# Designing an antibody Fv against a tail assembly chaperone

Target, a tail assembly chaperone (possibly one domain): MKTDIMERNWEEDWELVQKRSKVAWYAMRWEVPTDDQFCIEDEDGVDILTVWRGELPDEQVRNNTLFCALAHEALPYWMQKYKDEKARADAAEEQKEQFRKVLLGRAVGTAFAEDDEDDL

Starting Fv, each chain numbered sequentially: VH: QVHLVQSGSELKKPGASVKVSCKASGYTFTNRPIKWVRQAPGQGLEWMGWINTNTGKPAYAQGFTGRFVFSLDTSVDTAFLEISSLKTEDTGIYYCATELDDSDSGSGRRGPELGVWGRGTLVTVSS VL: QSVLTQPPSASGTPGQSVNISCSGSSSIFYVSHVYWYQQLPGTAPKLLIYRNKHRLSGVPDRFSGSKSDTSASLAISGLRSEDEADYYCATQDLRTWDVLFGGGTKLTVL

Computed backbone of the complex, before any changes:
Amino acid sequence: MKTDIMERNWEEDWELVQKRSKVAWYAMRWEVPTDDQFCIEDEDGVDILTVWRGELPDEQVRNNTLFCALAHEALPYWMQKYKDEKARADAAEEQKEQFRKVLLGRAVGTAFAEDDEDDL
Amino acid sequence: QVHLVQSGSELKKPGASVKVSCKASGYTFTNRPIKWVRQAPGQGLEWMGWINTNTGKPAYAQGFTGRFVFSLDTSVDTAFLEISSLKTEDTGIYYCATELDDSDSGSGRRGPELGVWGRGTLVTVSS
Amino acid sequence: QSVLTQPPSASGTPGQSVNISCSGSSSIFYVSHVYWYQQLPGTAPKLLIYRNKHRLSGVPDRFSGSKSDTSASLAISGLRSEDEADYYCATQDLRTWDVLFGGGTKLTVL
């Protein structure tokens, strides 16, 4: 696995997320005599994803299945949280900048007023 | 009809052993696991684990990895639960259960549900 | 994993409706099917509801199930005296694949 994180485009990621099946996703394991079978279903038992074990250990297939089911809800949640927190941070920075301008305006005005008093 | 018949109640002293049987009928025994559930007097249901009836491989829930043994005799379509070194806290009803198949559920899928249950075997451990 | 929490008791009079809740303490619950079992006094449990809302064949339609992200509910309408029983919710623990039972709810029909 590469250690570097590629730069992401939030809007492109969000668009792809919005194209997913927008129903509840339920992870499921079938207990069968010869082998475990894994899937993700909607509430009516219709397959959203079918998971084939291939050459991976059962534990890894289980973890991959759980990840996909949880990410279906978690990813858009955290993406929206990021967007909301960024908006809050940007608003706070704007407010801080406006306060700084007010303080700077007072300092400049005071200096001019002191000069005028010297002219008397 | 899928049916699970369990052996009769047992009265034992601490330190003894007991072997509970669960005989299946109405389906191909090796196609469905046998699952075991305990219920202490006045208490809720407690998952003990299951046994793969095709391979004979058991899987035990935490807390049941020592004195509890699941086994099979596929020649008579029967699963067994053996409890050794019985303690008074082992007193309870022991149920066997198995999955629904597609025709029982109407869903077209087998799931982890406990669709068919035996009547339970009461095991009483007292001095 | 987590614990499935049910109220220890519920009650109603004949003809009323009751709801029995089942709450999971883990985000894994959000992606788990819920199953409901009825245990009449002195008998083995029997499956009522599978996959959150689907009644097993032969279960009266006055029993219904629902699930949200954080909780599941068994609703019983038109209560009858024969509904007096213990009710258990259950899930498959997705980390271990063991069955996880709720603590049970004793329903009394007064």

All structures and binding effects here are computed estimates that only experiments could confirm.

## The light-chain CDR1 loop

Q: Light-chain Y30 only grazes target W25 and Y26. Is it true that Y30F would leave binding unaffected?

A: Yes, predicted binding is essentially unaffected. Phenylalanine still brushes target Y26, suggesting the hydroxyl contributes little here. The starting design remains the baseline.

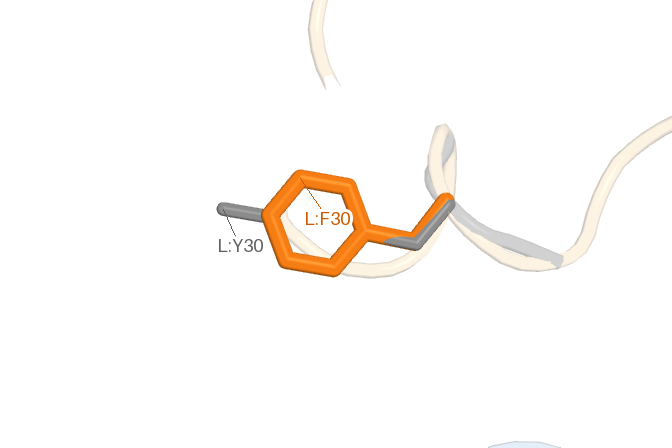
Light-chain Y30F, with old side chains gray, new ones orange and target residues blue, though none is close enough to appear here. Each close-up shows one of several predicted models, with close polar atoms joined by dashes; some don't hold up in repeat predictions, and the text doesn't count them.

Q: Light-chain H33 packs against target Y26 and hydrogen-bonds to E41. Does the antibody bind better with H33F?

A: Yes, it is predicted to bind better, and this becomes the baseline. Phenylalanine gives up the hydrogen bond but lies against target Y26, M28, E41 and E43, while light-chain N52 and K53 gain polar contacts with target E43. The larger, nonpolar ring probably fills this patch better.

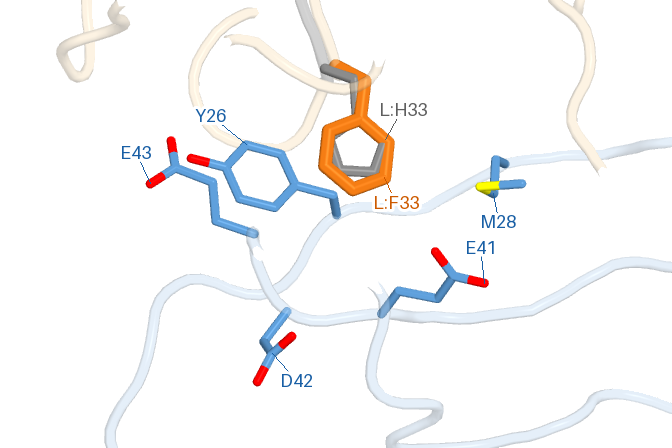
Light-chain H33F beside target Y26, M28 and E41–E43.

## The heavy-chain loops and their light-chain neighbours

Q: Heavy-chain N54 packs against target P33 and hydrogen-bonds to its backbone. Heavy-chain G111 skims target M28 and W30, and light-chain S32 skims target Y26. What consequence does heavy-chain N54G + G111A with light-chain S32Q have?

A: Predicted binding becomes stronger, and all three edits enter the baseline. Heavy-chain G54 and T53 make backbone hydrogen bonds to target E31, while the new alanine and glutamine touch little. Glycine may let the loop settle differently, but no edit can be credited individually.

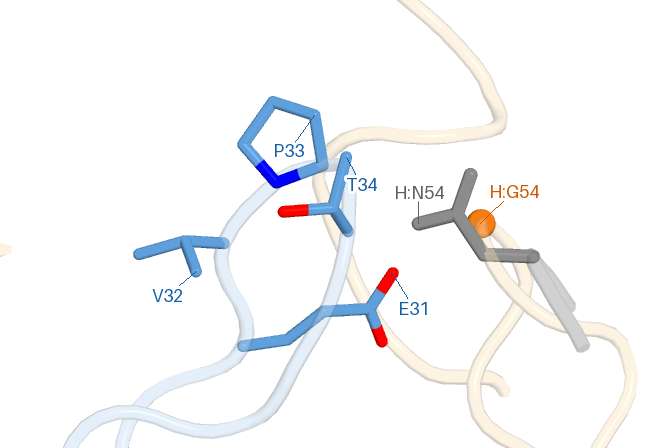
Heavy-chain N54G beside target E31–T34.

Q: Heavy-chain G54 bonds to target E31, heavy-chain E99 rests against target W30, and heavy-chain E113 has no lasting contact. What is the effect of G54Y + E99H + E113P?

A: Neutral, as modelled, so the baseline stays. Tyrosine covers target P33 and T34, histidine hydrogen-bonds to target E31, and proline makes no steady contact. Heavy-chain N52 loses its hold on target E31 and D35, so gains and losses may cancel.

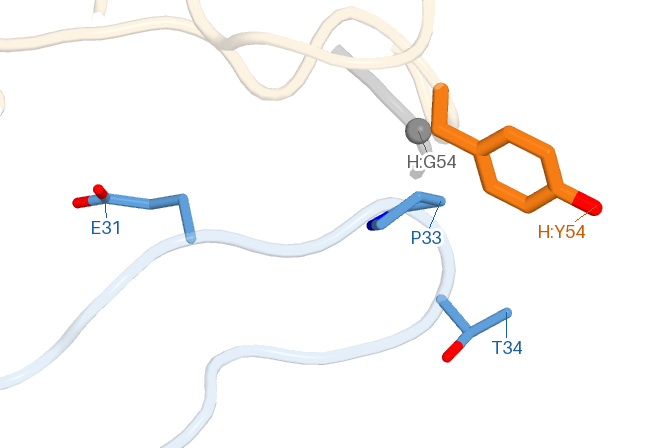
Heavy-chain G54Y beside target E31, P33 and T34.

Q: In the light chain, I28 packs against target L66 and L70, F33 covers the target's Y26 patch, and Y35 grazes target M28. Does I28F + F33V + Y35M damage the interface?

A: Yes, predicted binding suffers, and the edits are dropped. Phenylalanine keeps only target L70, valine no longer reaches target E41 or E43, and methionine has no steady contact. Heavy-chain R109 also loses its salt bridges. Reduced packing is a plausible cause.

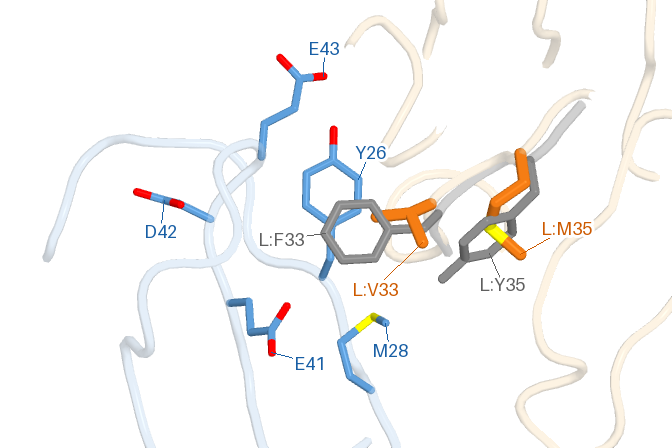
Light-chain F33V + Y35M beside target Y26, M28 and E41–E43.

Q: In the heavy chain, N31 skims target E31 and P33, and N52 hydrogen-bonds to target D35 and D36. Heavy-chain R109 pairs with target E41 and D47, while heavy-chain R110 contacts target W30 and the E31 backbone. Would ordering N31Y + N52R + R109H + R110S give me a better binder?

A: No, a worse one is predicted. Tyrosine meets target P33 and the new arginine pairs with target D36, but histidine and serine make no lasting contact. Removing both CDR3 arginines from this acidic surface probably outweighs the gains.

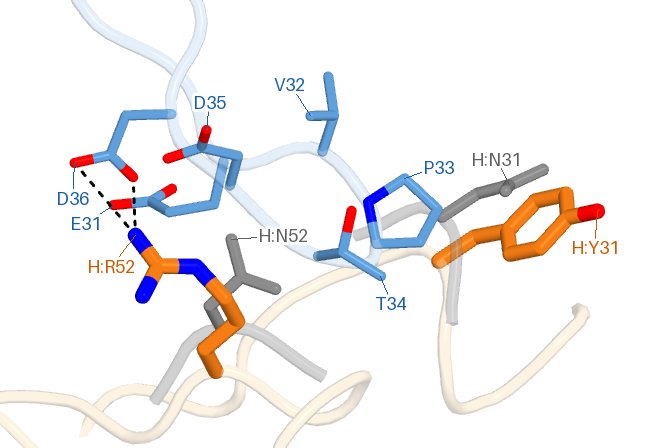
Heavy-chain N52R + N31Y beside target E31–D36.

Q: Heavy-chain N31 grazes target E31, which heavy-chain P33 packs against and T53 hydrogen-bonds to. Light-chain L94 rests on target A27 and L66. Is it true that heavy-chain N31R + P33A + T53N with light-chain L94E would leave binding unaffected?

A: No, predicted binding drops. The antibody shifts, none of the new heavy-chain residues holds a contact, and glutamate only brushes target R62 and L66. A charge likely suits that nonpolar spot poorly, though the losses at target E31 could matter as much.

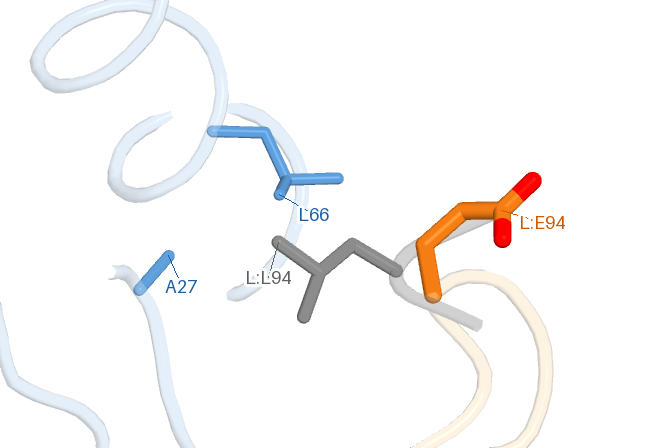
Light-chain L94E beside target A27 and L66.

## The CDR3 loops and surrounding contacts

Q: Heavy-chain R110 lies against target W30 and hydrogen-bonds to the E31 backbone. Does the antibody bind better with R110M alone?

A: No, it is predicted to bind worse. Methionine merely brushes target R29, and heavy-chain N52 loses its bonds to target D35 and D36. A long side chain seems insufficient without arginine's charge and hydrogen-bond donors.

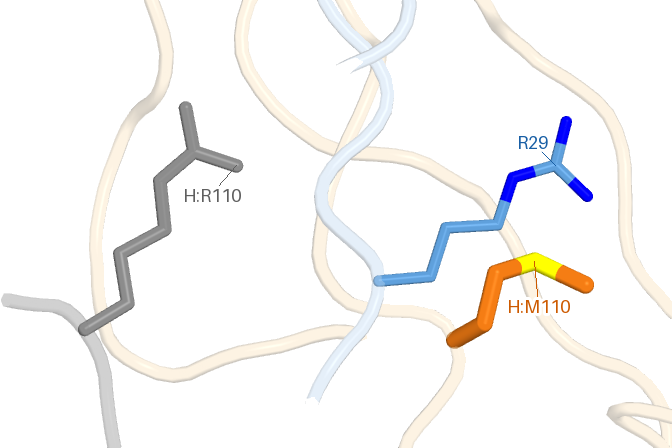
Heavy-chain R110M beside target R29, with the old binder overlaid on the new pose.

Q: Heavy-chain W50 packs against target R29 and D36, and heavy-chain R110 against target W30. Light-chain F33 covers the target's Y26 patch, and light-chain W97 touches target M28, R29, F38 and R62. What consequence does heavy-chain W50Y + R110H with light-chain F33W + W97E have?

A: Predicted binding becomes weaker. The pose shifts, with tyrosine bonding to target R29, histidine to the target E31 backbone and tryptophan to target E41. Glutamate forms salt bridges with target R29 and R62 but leaves M28 and F38. The new polar contacts may not repay the lost packing.

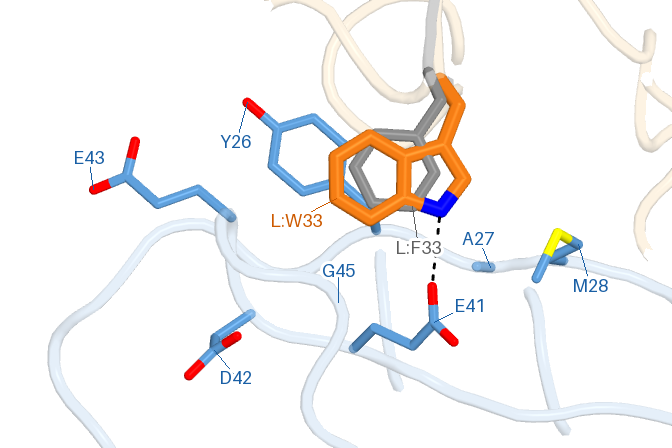
Light-chain F33W beside target Y26–M28, E41–E43 and G45.

Q: Heavy-chain S107 has no lasting target contact. What is the effect of S107E?

A: Neutral, by prediction, and the edit is not kept. Glutamate also stays clear of the target. Heavy-chain R109 loses its salt bridge to target E41, which suggests that this pairing is dispensable.

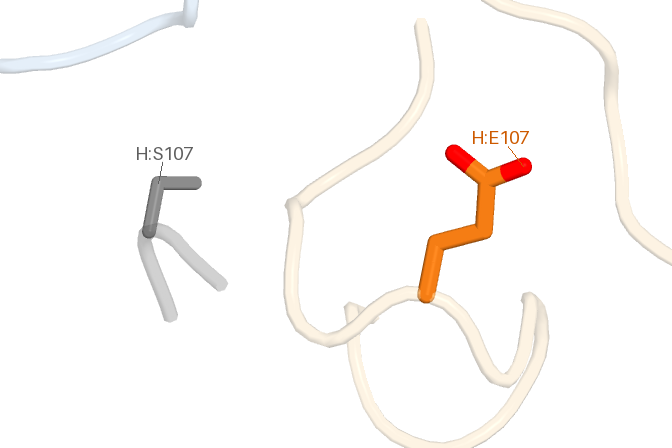
Heavy-chain S107E, with the old binder overlaid on the new pose and no target residue close enough to draw.

Q: Heavy-chain K57 pairs with target D58, and heavy-chain R109 with target E41 and D47. Light-chain N52 hydrogen-bonds to target Y26 and E43, and light-chain W97 spans target M28, R29, F38 and R62. Does heavy-chain K57R + R109S with light-chain N52Y + W97F damage the interface?

A: Yes, binding is expected to suffer. The new arginine sits near the like-charged target R53, and serine only touches target G45. Tyrosine loses the bond to target Y26, and phenylalanine misses target M28. Any of these could contribute.

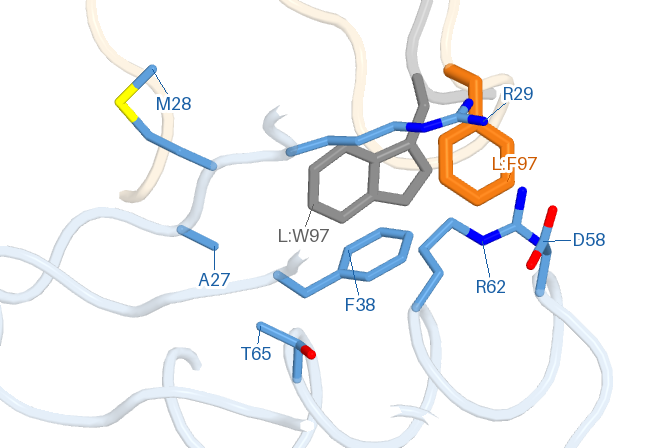
Light-chain W97F beside target A27–R29, F38, D58, R62 and T65.

## The CDR1 loops of both chains

Q: Heavy-chain R110 contacts target W30 and E31. In this baseline, light-chain Y30 packs against target L70 and E73, and light-chain F33 against target Y26, M28, E41 and E43. Would ordering heavy-chain R110S with light-chain Y30R + F33N give me a better binder?

A: No, a far worse one is predicted. Serine only skims target M28 and R29, arginine keeps just target L70, and asparagine just target Y26. Weakening separate patches together probably explains the size of the drop.

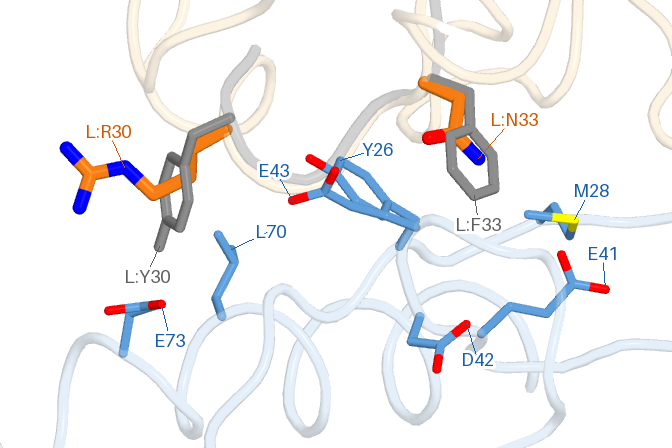
Light-chain Y30R + F33N beside target Y26, M28, E41–E43, L70 and E73.

Q: Light-chain F33 reaches from target Y26 and M28 to E41 and E43. Is it true that F33L alone would leave binding unaffected?

A: No, predicted binding drops. Leucine keeps target Y26 and M28 but misses both glutamates, and heavy-chain R109 loses its salt bridges, as in the valine design. The ring's shape and reach appear to matter beyond being nonpolar.

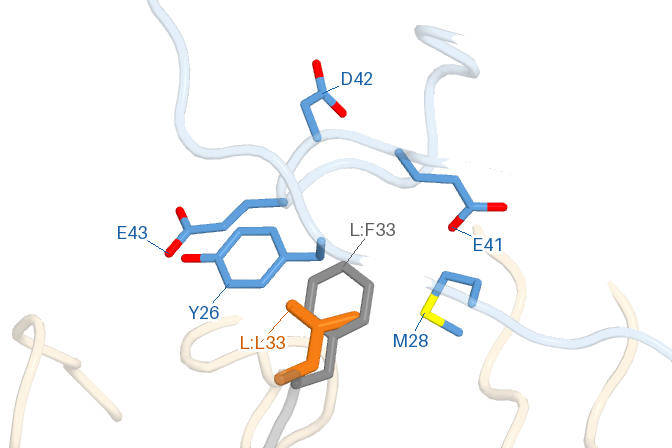
Light-chain F33L beside target Y26, M28 and E41–E43.

Q: Heavy-chain P33 and G54 contact target E31, heavy-chain A111 has no steady partner, and light-chain Q92 grazes target R29. Does the antibody bind better with heavy-chain P33Y + G54N + A111G and light-chain Q92L?

A: Yes, it is predicted to bind better, and all four edits are kept. Tyrosine packs against target E31, V32 and D36, hydrogen-bonding to the backbones of the latter two. Leucine meets target M28, asparagine regains target P33, and glycine touches little. Since G54N and A111G restore starting residues, tyrosine and leucine are the likelier contributors, though neither is tested alone.

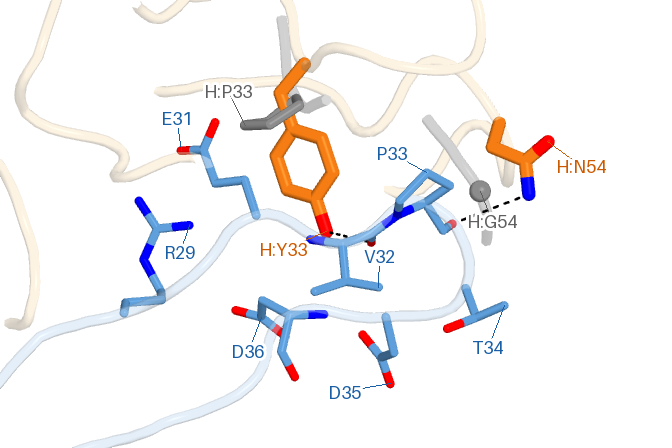
Heavy-chain P33Y + G54N beside target R29 and E31–D36.

## What this target wants

The best design carries heavy-chain P33Y and light-chain S32Q + H33F + Q92L. Its predicted binding is far better than at the start, with moderate confidence in the modelled interface.

Final sequence: VH: QVHLVQSGSELKKPGASVKVSCKASGYTFTNRYIKWVRQAPGQGLEWMGWINTNTGKPAYAQGFTGRFVFSLDTSVDTAFLEISSLKTEDTGIYYCATELDDSDSGSGRRGPELGVWGRGTLVTVSS VL: QSVLTQPPSASGTPGQSVNISCSGSSSIFYVQFVYWYQQLPGTAPKLLIYRNKHRLSGVPDRFSGSKSDTSASLAISGLRSEDEADYYCATLDLRTWDVLFGGGTKLTVL

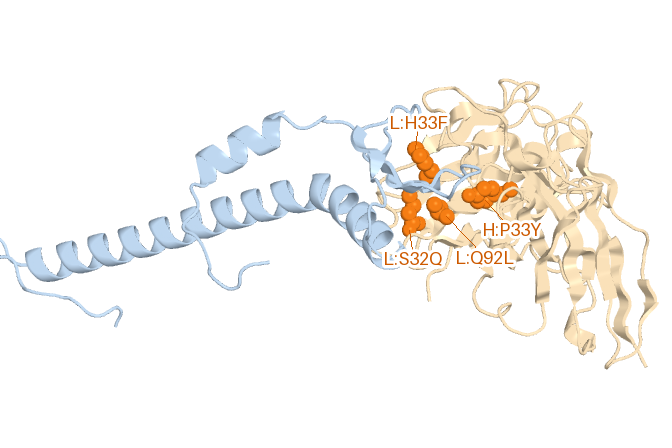
The final complex, with the target pale blue, the binder pale orange and side chains that differ from the start as orange spheres.

The predictions favor phenylalanine at light-chain 33, spanning target Y26, M28 and E41–E43, and arginine at heavy-chain 110, which finally packs against target M28 and W30 and pairs with E41. Both preferences rest on single edits.

Combined edits lend softer support to tyrosine at heavy-chain 33 against the target's E31–D36 loop, and to light-chain L92 and W97 around target M28. They also suggest keeping light-chain I28, Y30 and L94 against the helix bearing target L66 and L70, and heavy-chain K57 and R109 near the acidic surface.

The predictions argue against smaller nonaromatic residues at light-chain 33, removing the heavy-chain CDR3 arginines, and, more tentatively, replacing nonpolar packing with charged side chains.